Fitting a nanobody to a bacterial SCP2 domain

This site on a bacterial SCP2 domain-containing protein poses a mixed chemical problem. A tryptophan and several aliphatic side chains, mostly on helices, lie among polar and charged groups. A binder has to cover the greasy surface without stranding those groups away from water or another partner.

The target sequence is: MSTFPSLDYVQALRAHCNSLEPFNKATEWADVNLVLTFGEKRFWLKVYRGQIIDVMEYLPMSNAFGYRVVVSGQEDAWRDLMSGTKSWALLSTGRITIDGDLLEANRIHEALCLLVESLADVPEEK

The starting nanobody (VHH) is: QVQLVESGGGLVQAGGSLRLSCAASGSISSYLVSGWYRQAPGKQRELVAAIARDGDIEYADSVKGRFTLSRDNAKNTVYLQMNSLKPEDTAVYYCNVYRFRNYWGQGTQVTVSS

Predicted complex (target, then binder):
């Protein structure tokens, strides 16, 4: 069972994103790692050739995990998204942010938007 | 670097109309959100109207039914048609686009006289 925010939830999110044809297309040539932050909880995701192919909890003391893009928000912003607040409103008001190497982020911009939106489609399980 | 060029502001009588235009450098369809904010003296900047890349549009309650936001992707331009203008619509109107960051135009003054 996946509770937000946990590694099991991020695995469910990964599975959902990987099932989306627009996500596969937007990342078909990607080789990029990103960090997804839910308040104090951070997760590292590897995006390669159309798929999120690995996820793990991100520990800031470990420089072995390279990444170029950070998607961040406080837990309440993510929970508002899951309750129906539009992703574009959370992004444009800065409650959820995309940061880091913006050239890399630009290459997969549609995928980053789909990743954020997907929290509305991946329910928290009890 | 994003450049936004606003036009169409001015002085108008209450009940009148104005059309604001904002031409963006680069492709307007690449921004997640485009739209207009306004700021009256002594007040915080407030959303007037915004259009998401997918065409979803939101309006401030105070302008619903009077203002219409539209986007012309071929011209990289966002329009705000303002009808039935009231003195309380007097403000500097700012074009805004969002992609990772918010970008702002210089603003265009709209003054509605009674």
């Amino acid at each position: 069972m996946s509770t937000f925010p946990s590694l099991d939830y991020v695995q469910a999110l990964r599975a959902h994103c990987n099932s989306l044809e627009p996500f596969n297309k937007a990342t078909e040539w990607a080789d990029v790692n990103l960090v997804l932050t839910f308040g104090e909880k951070r997760f590292w995701l590897k995006v390669y050739r159309g798929q999120i192919i690995d996820v793990m909890e991100y520990l800031p003391m470990s420089n072995a995990f390279g990444y170029r893009v950070v998607v961040s928000g406080q837990e309440d912003a993510w929970r508002d998204l899951m309750s129906g607040t539009k992703s574009w409103a959370l992004l444009s008001t800065g409650r959820i942010t995309i940061d880091g190497d913006l050239l890399e982020a630009n290459r997969i911009h549609e995928a980053l938007c789909l990743l954020v939106e997907s929290l509305a489609d991946v329910p928290e399980e009890k | 670097q994003v450049q936004l060029v606003e036009s169409g502001g001015g002085l108008v009588q209450a009940g009148g109309s104005l059309r604001l235009s904002c031409a963006a450098s680069g492709s307007i369809s690449s921004y997640l959100v485009s739209g207009w904010y306004r700021q009256a003296p002594g007040k915080q900047r407030e959303l007037v109207a915004a259009i998401a890349r997918d065409g979803d549009i939101e309006y401030a309650d105070s302008v619903k039914g009077r203002f219409t936001l539209s986007r012309d992707n071929a011209k990289n331009t966002v329009y705000l048609q303002m009808n039935s203008l009231k003195p309380e619509d007097t403000a500097v109107y700012y074009c805004n686009v969002y992609r990772f960051r918010n970008y702002w135009g210089q603003g265009t003054q709209v003054t509605v006289s009674s």

Numbering runs sequentially along each chain, with no antibody scheme. All structures and binding effects here come from computation rather than measurement.

At the start, the binder's L32 and V33 in CDR1 and A50, A52 and E58 in CDR2 surround the target's W88. Also in CDR2, D56 and R53 pair with the target's K86 and E110, respectively. CDR3 stretches from the target's L91 and S92 to its N106 and H109. Each substitution is made in the binder, on the running best.

Swapped into the starting design, Y98W is predicted to impair binding. This CDR3 tyrosine lies against the target's L91 and S92 and hydrogen-bonds to the L91 backbone. Tryptophan does the same, but the binder's R53 loses its hydrogen bond to the target's H109, so the larger ring may disturb the surrounding fit.

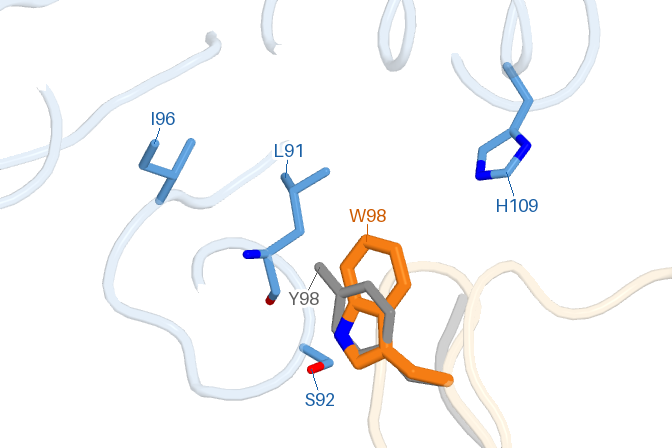
Y98W near the target's L91, S92 and H109, with the old side chain gray, the new one orange and target residues blue. Here and below, any dashes link polar atoms that lie close in one sampled model; some don't hold up in repeat predictions, and the text doesn't count them.

The Y98M mutant should bind far less avidly than the running best. Methionine replaces the flat ring against the target's L91 and S92 with a flexible chain lacking a hydroxyl. The model cannot settle on a bound arrangement, so the new contacts are unknown.

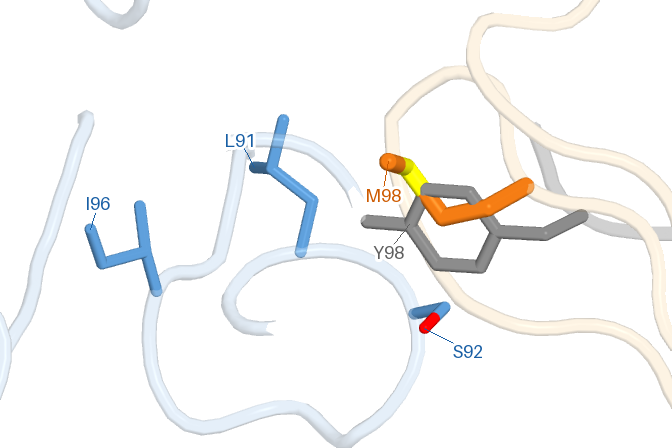
Y98M beside the target's L91, S92 and I96.

Here is the call for L32F: predicted binding is down. The CDR1 leucine nestles among the target's W88, L91 and C113. Phenylalanine yields no reliable placement, and may be too broad and rigid for that space.

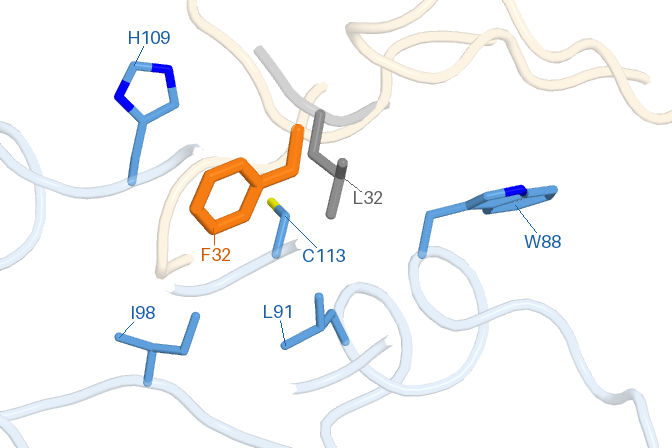
L32F among the target's W88, L91 and C113.

If the binder takes on E58R, its engagement with the target will likely be preserved. Both side chains rest against the target's W88, although arginine brings positive charge near the target's K86. Contact with the ring seems to matter more here than charge. With no gain, glutamate stays.

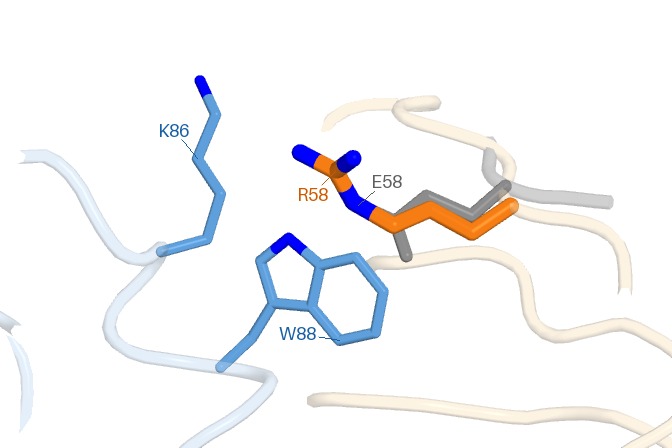
E58R near the target's K86 and W88.

Modelled binding under F100Y is impaired. This CDR3 phenylalanine touches the target's I98, L102, A105, N106 and H109. Tyrosine loses the H109 contact and finds no hydrogen bond for its hydroxyl, a plausible cost in a largely nonpolar patch.

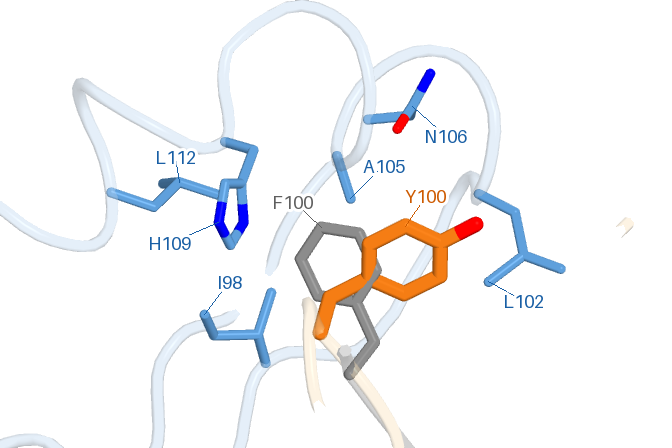
F100Y with the target's I98, L102, A105, N106 and H109.

Introducing Y98S is predicted to weaken binding sharply. No dependable complex emerges. Serine keeps a hydroxyl, but is probably too short to replace the ring against the target's L91 and S92.

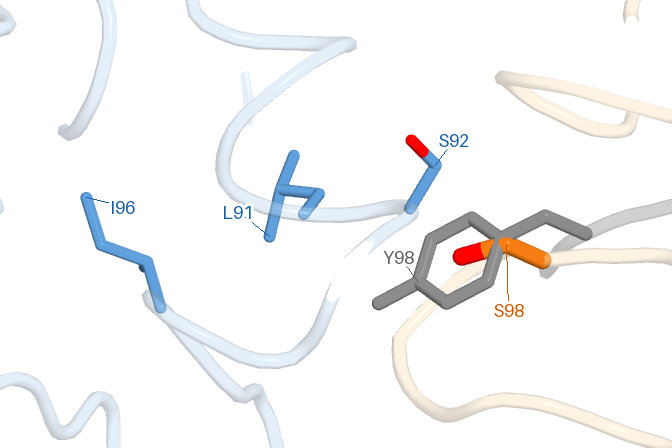
Y98S beside the target's L91, S92 and I96.

The I57M mutant should bind more avidly than the running best, and it is carried forward. Neither side chain at this CDR2 position makes lasting contact with the target. The neighboring D56 now leans against the target's W88, which suggests an indirect effect on the loop, though the contacts leave the cause uncertain.

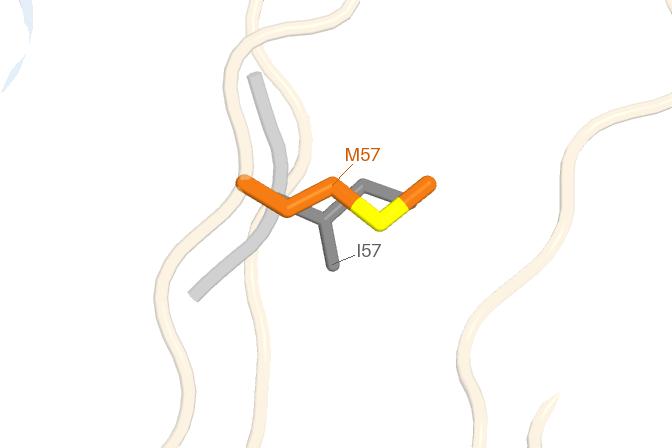
I57M, with no target residue close enough to draw.

For F100V, predicted binding is up by a wide margin, and the valine is kept. It gives up the target's L102 but retains I98, A105, N106 and H109, and its backbone now hydrogen-bonds to H109. The binder's R99 gains a hydrogen bond to the target's N106 backbone, while Y98 loses its bond to L91. A compact side chain probably lets CDR3 seat its polar groups better than either ring does.

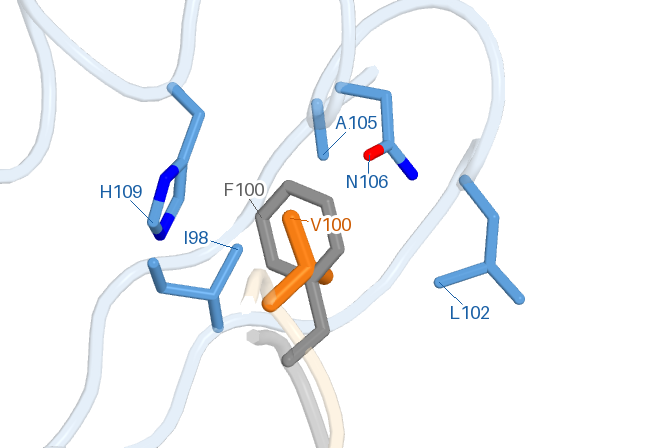
F100V with the target's I98, L102, A105, N106 and H109.

If the binder takes on N102H, its engagement will likely be greatly impaired. This CDR3 asparagine hydrogen-bonds to the backbone of the target's S92. Histidine keeps that bond and presses against S92, but the binder's V100 loses its backbone bond to the target's H109. The ring may shift the loop.

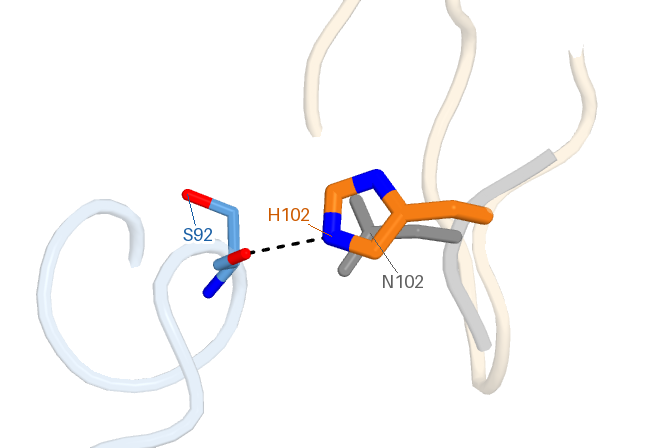
N102H beside the target's S92.

Under R99L, computed binding is much weaker. The CDR3 arginine lies along the target's H109 and hydrogen-bonds to both the side chain and backbone of N106. Leucine keeps only the H109 contact. Backbone-mediated bonds from the binder's V100 to H109 and its R101 to the target's I98 also disappear, suggesting that arginine steadies the whole loop.

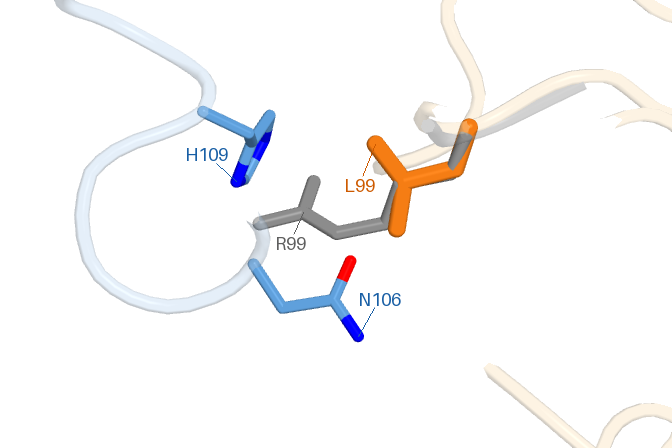
R99L near the target's N106 and H109.

Swapped into the running best, R53S is predicted to boost binding, and it is carried forward. The arginine forms a salt bridge with the target's E110, whereas serine makes no persistent contact. In the resulting design, the binder's R99 pairs with E110. Removing a nearby positive charge may free R99 to do so, although the lost contact alone cannot explain the gain.

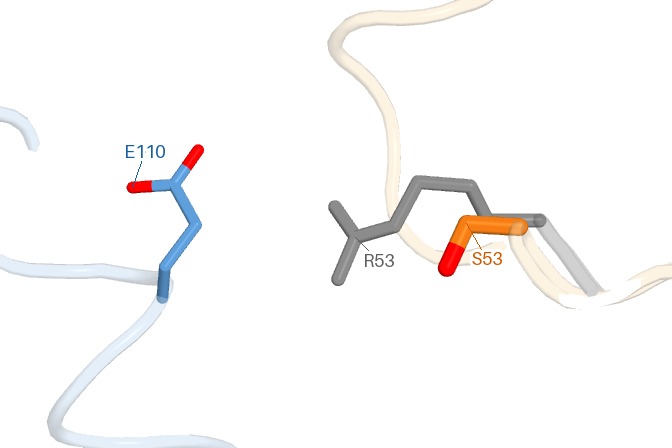
R53S near the target's E110.

The V100F mutant should bind far less avidly than the running best. The restored ring reaches the target's L102 again, but the backbone bond to H109 goes. The binder's R99 loses the target's E110 and N106 backbone, and R101 loses the target's I98. Extra nonpolar contact appears to be poor compensation for this polar network.

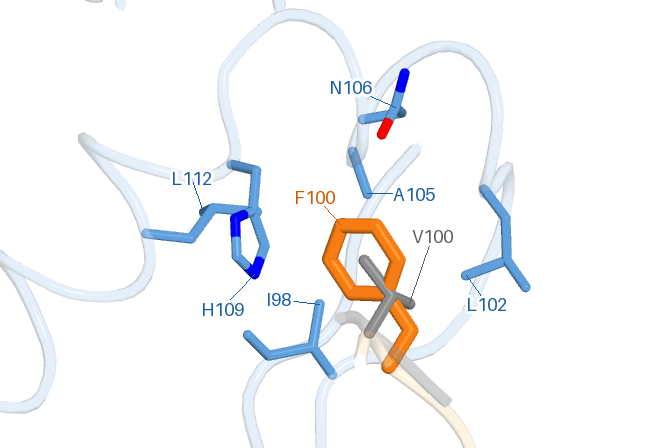
V100F with the target's I98, L102, A105, N106 and H109.

The call for R99N is that predicted binding is sharply down. Asparagine touches and hydrogen-bonds to the target's H109, but gives up N106 and the E110 salt bridge. The binder's R101 also lets go of the target's I98 and D99. Polarity without arginine's reach and charge seems insufficient.

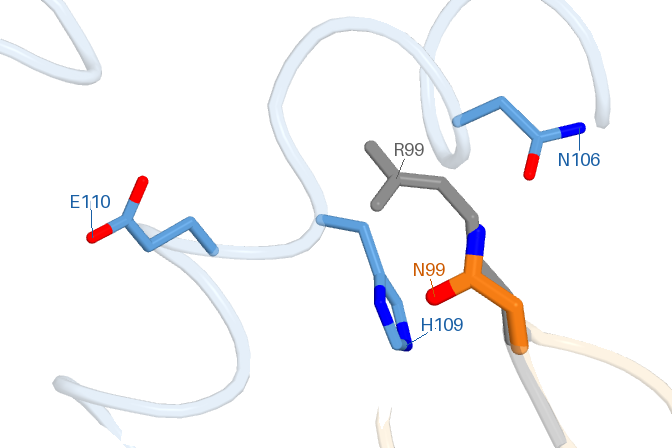
R99N near the target's N106, H109 and E110.

With L32V, engagement will likely be much impaired. Leucine by now touches the target's W88, L91, H109 and C113, while the shorter valine reaches only W88. Together with the phenylalanine result, this points to a space that suits leucine's size and shape.

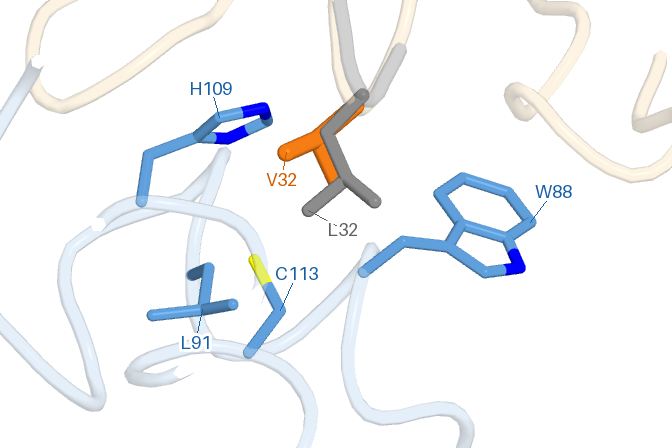
L32V among the target's W88, L91, H109 and C113.

Modelled binding under N102V is greatly reduced. Valine touches the target's S92 and T93, but its side chain cannot hydrogen-bond to the S92 backbone. New contacts form elsewhere, yet the binder's L32 comes away from the target's W88, L91 and C113, as though the nanobody has tilted.

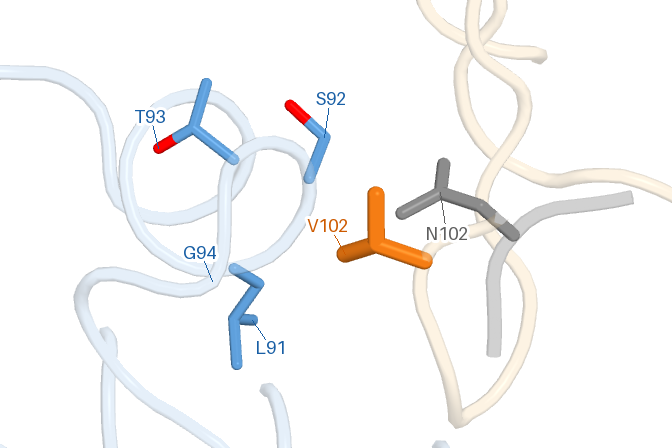
N102V near the target's S92 and T93.

Placed in the running best, N102Y is predicted to impair binding severely. Tyrosine hydrogen-bonds to the backbone of the target's S92 and also G94, but, as with histidine, the binder's V100 loses its bond to the target's H109. The position seems to need a side chain that is both polar and small.

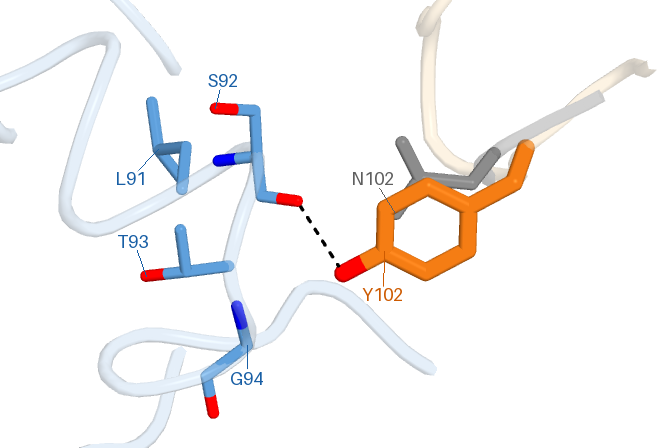
N102Y near the target's S92 and G94.

The R99D mutant should bind far less avidly than the running best. The model finds no trustworthy placement. Aspartate is much shorter than the arginine that reaches the target's N106, and its negative charge would be expected to repel the target's E110.

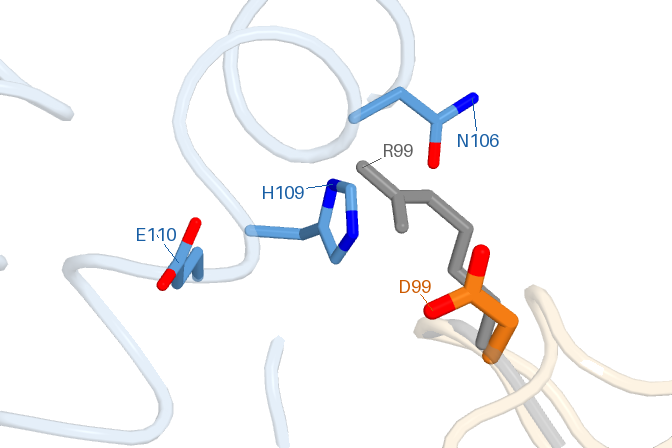
R99D near the target's N106, H109 and E110.

For Y98H, predicted binding is down. Histidine lies against the target's L91 and S92 as tyrosine does, but the binder's R101 loses its bond to the backbone of the target's I98. The smaller, more polar ring may support the loop less well.

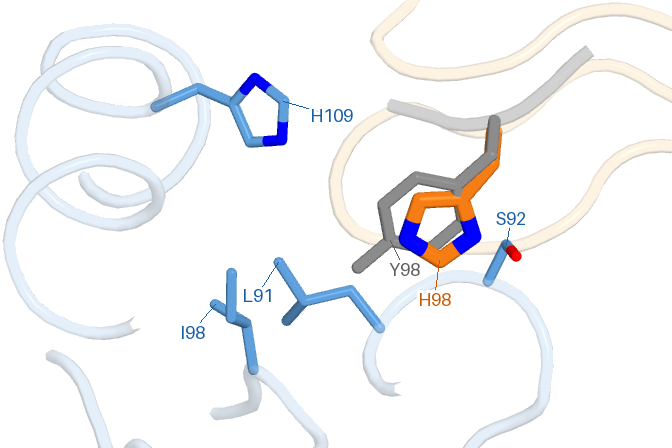
Y98H with the target's L91, S92, I98 and H109.

If the current running best takes on Y98S, its engagement will likely be greatly impaired, again with no credible complex. Tyrosine's hydrogen bond to the target's L91 is already absent in this background, so the loss probably reflects the ring itself. That fits the milder penalties for tryptophan and histidine than for methionine and serine.

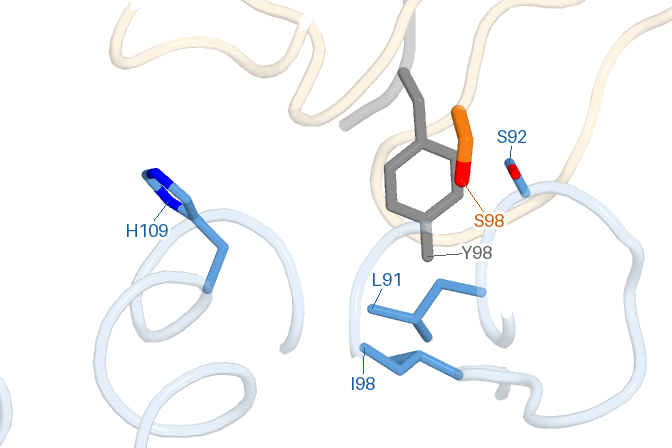
Y98S with the target's L91, S92, I98 and H109.

The best design overall is R53S+I57M+F100V, with a confidently modelled interface and predicted binding far stronger than at the start.

Its sequence is: QVQLVESGGGLVQAGGSLRLSCAASGSISSYLVSGWYRQAPGKQRELVAAIASDGDMEYADSVKGRFTLSRDNAKNTVYLQMNSLKPEDTAVYYCNVYRVRNYWGQGTQVTVSS

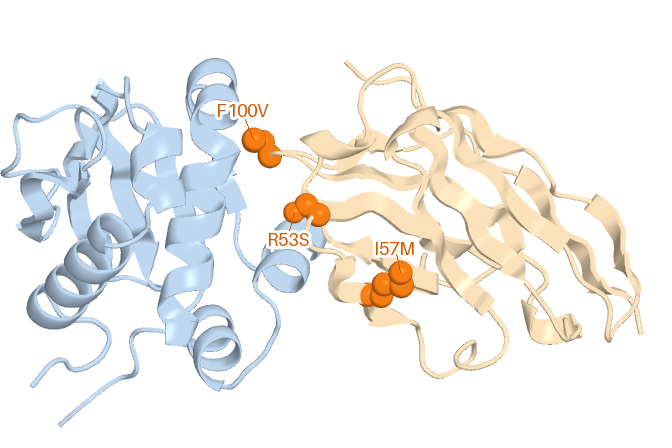
The final complex, with the target pale blue, the binder pale orange and side chains that differ from the start as orange spheres.

The predictions favor a binder that surrounds the target's W88 and lays a well-fitted CDR3 between its S92 and H109. Leucine at binder position 32 fills the space by W88, L91 and C113, supported around W88 by V33, A50, A52 and D56, which also pairs with the target's K86. Position 58 accepts either charge tested.

In CDR3, the predictions favor an aromatic ring at 98, preferably tyrosine, and arginine at 99 for the target's N106, H109 and E110. Compact valine suits 100, and asparagine at 102 bonds to the target's S92 backbone. The binder's R101, never varied, adds links to the target's I98 and D99. Serine at 53 and methionine at 57 help without steady contact.

The changes to avoid are resizing L32, removing the ring at 98, shortening or neutralizing R99, putting a ring at 100, and making 102 bulky or nonpolar. In these models, a new local contact seldom pays when it unsettles the rest of CDR3.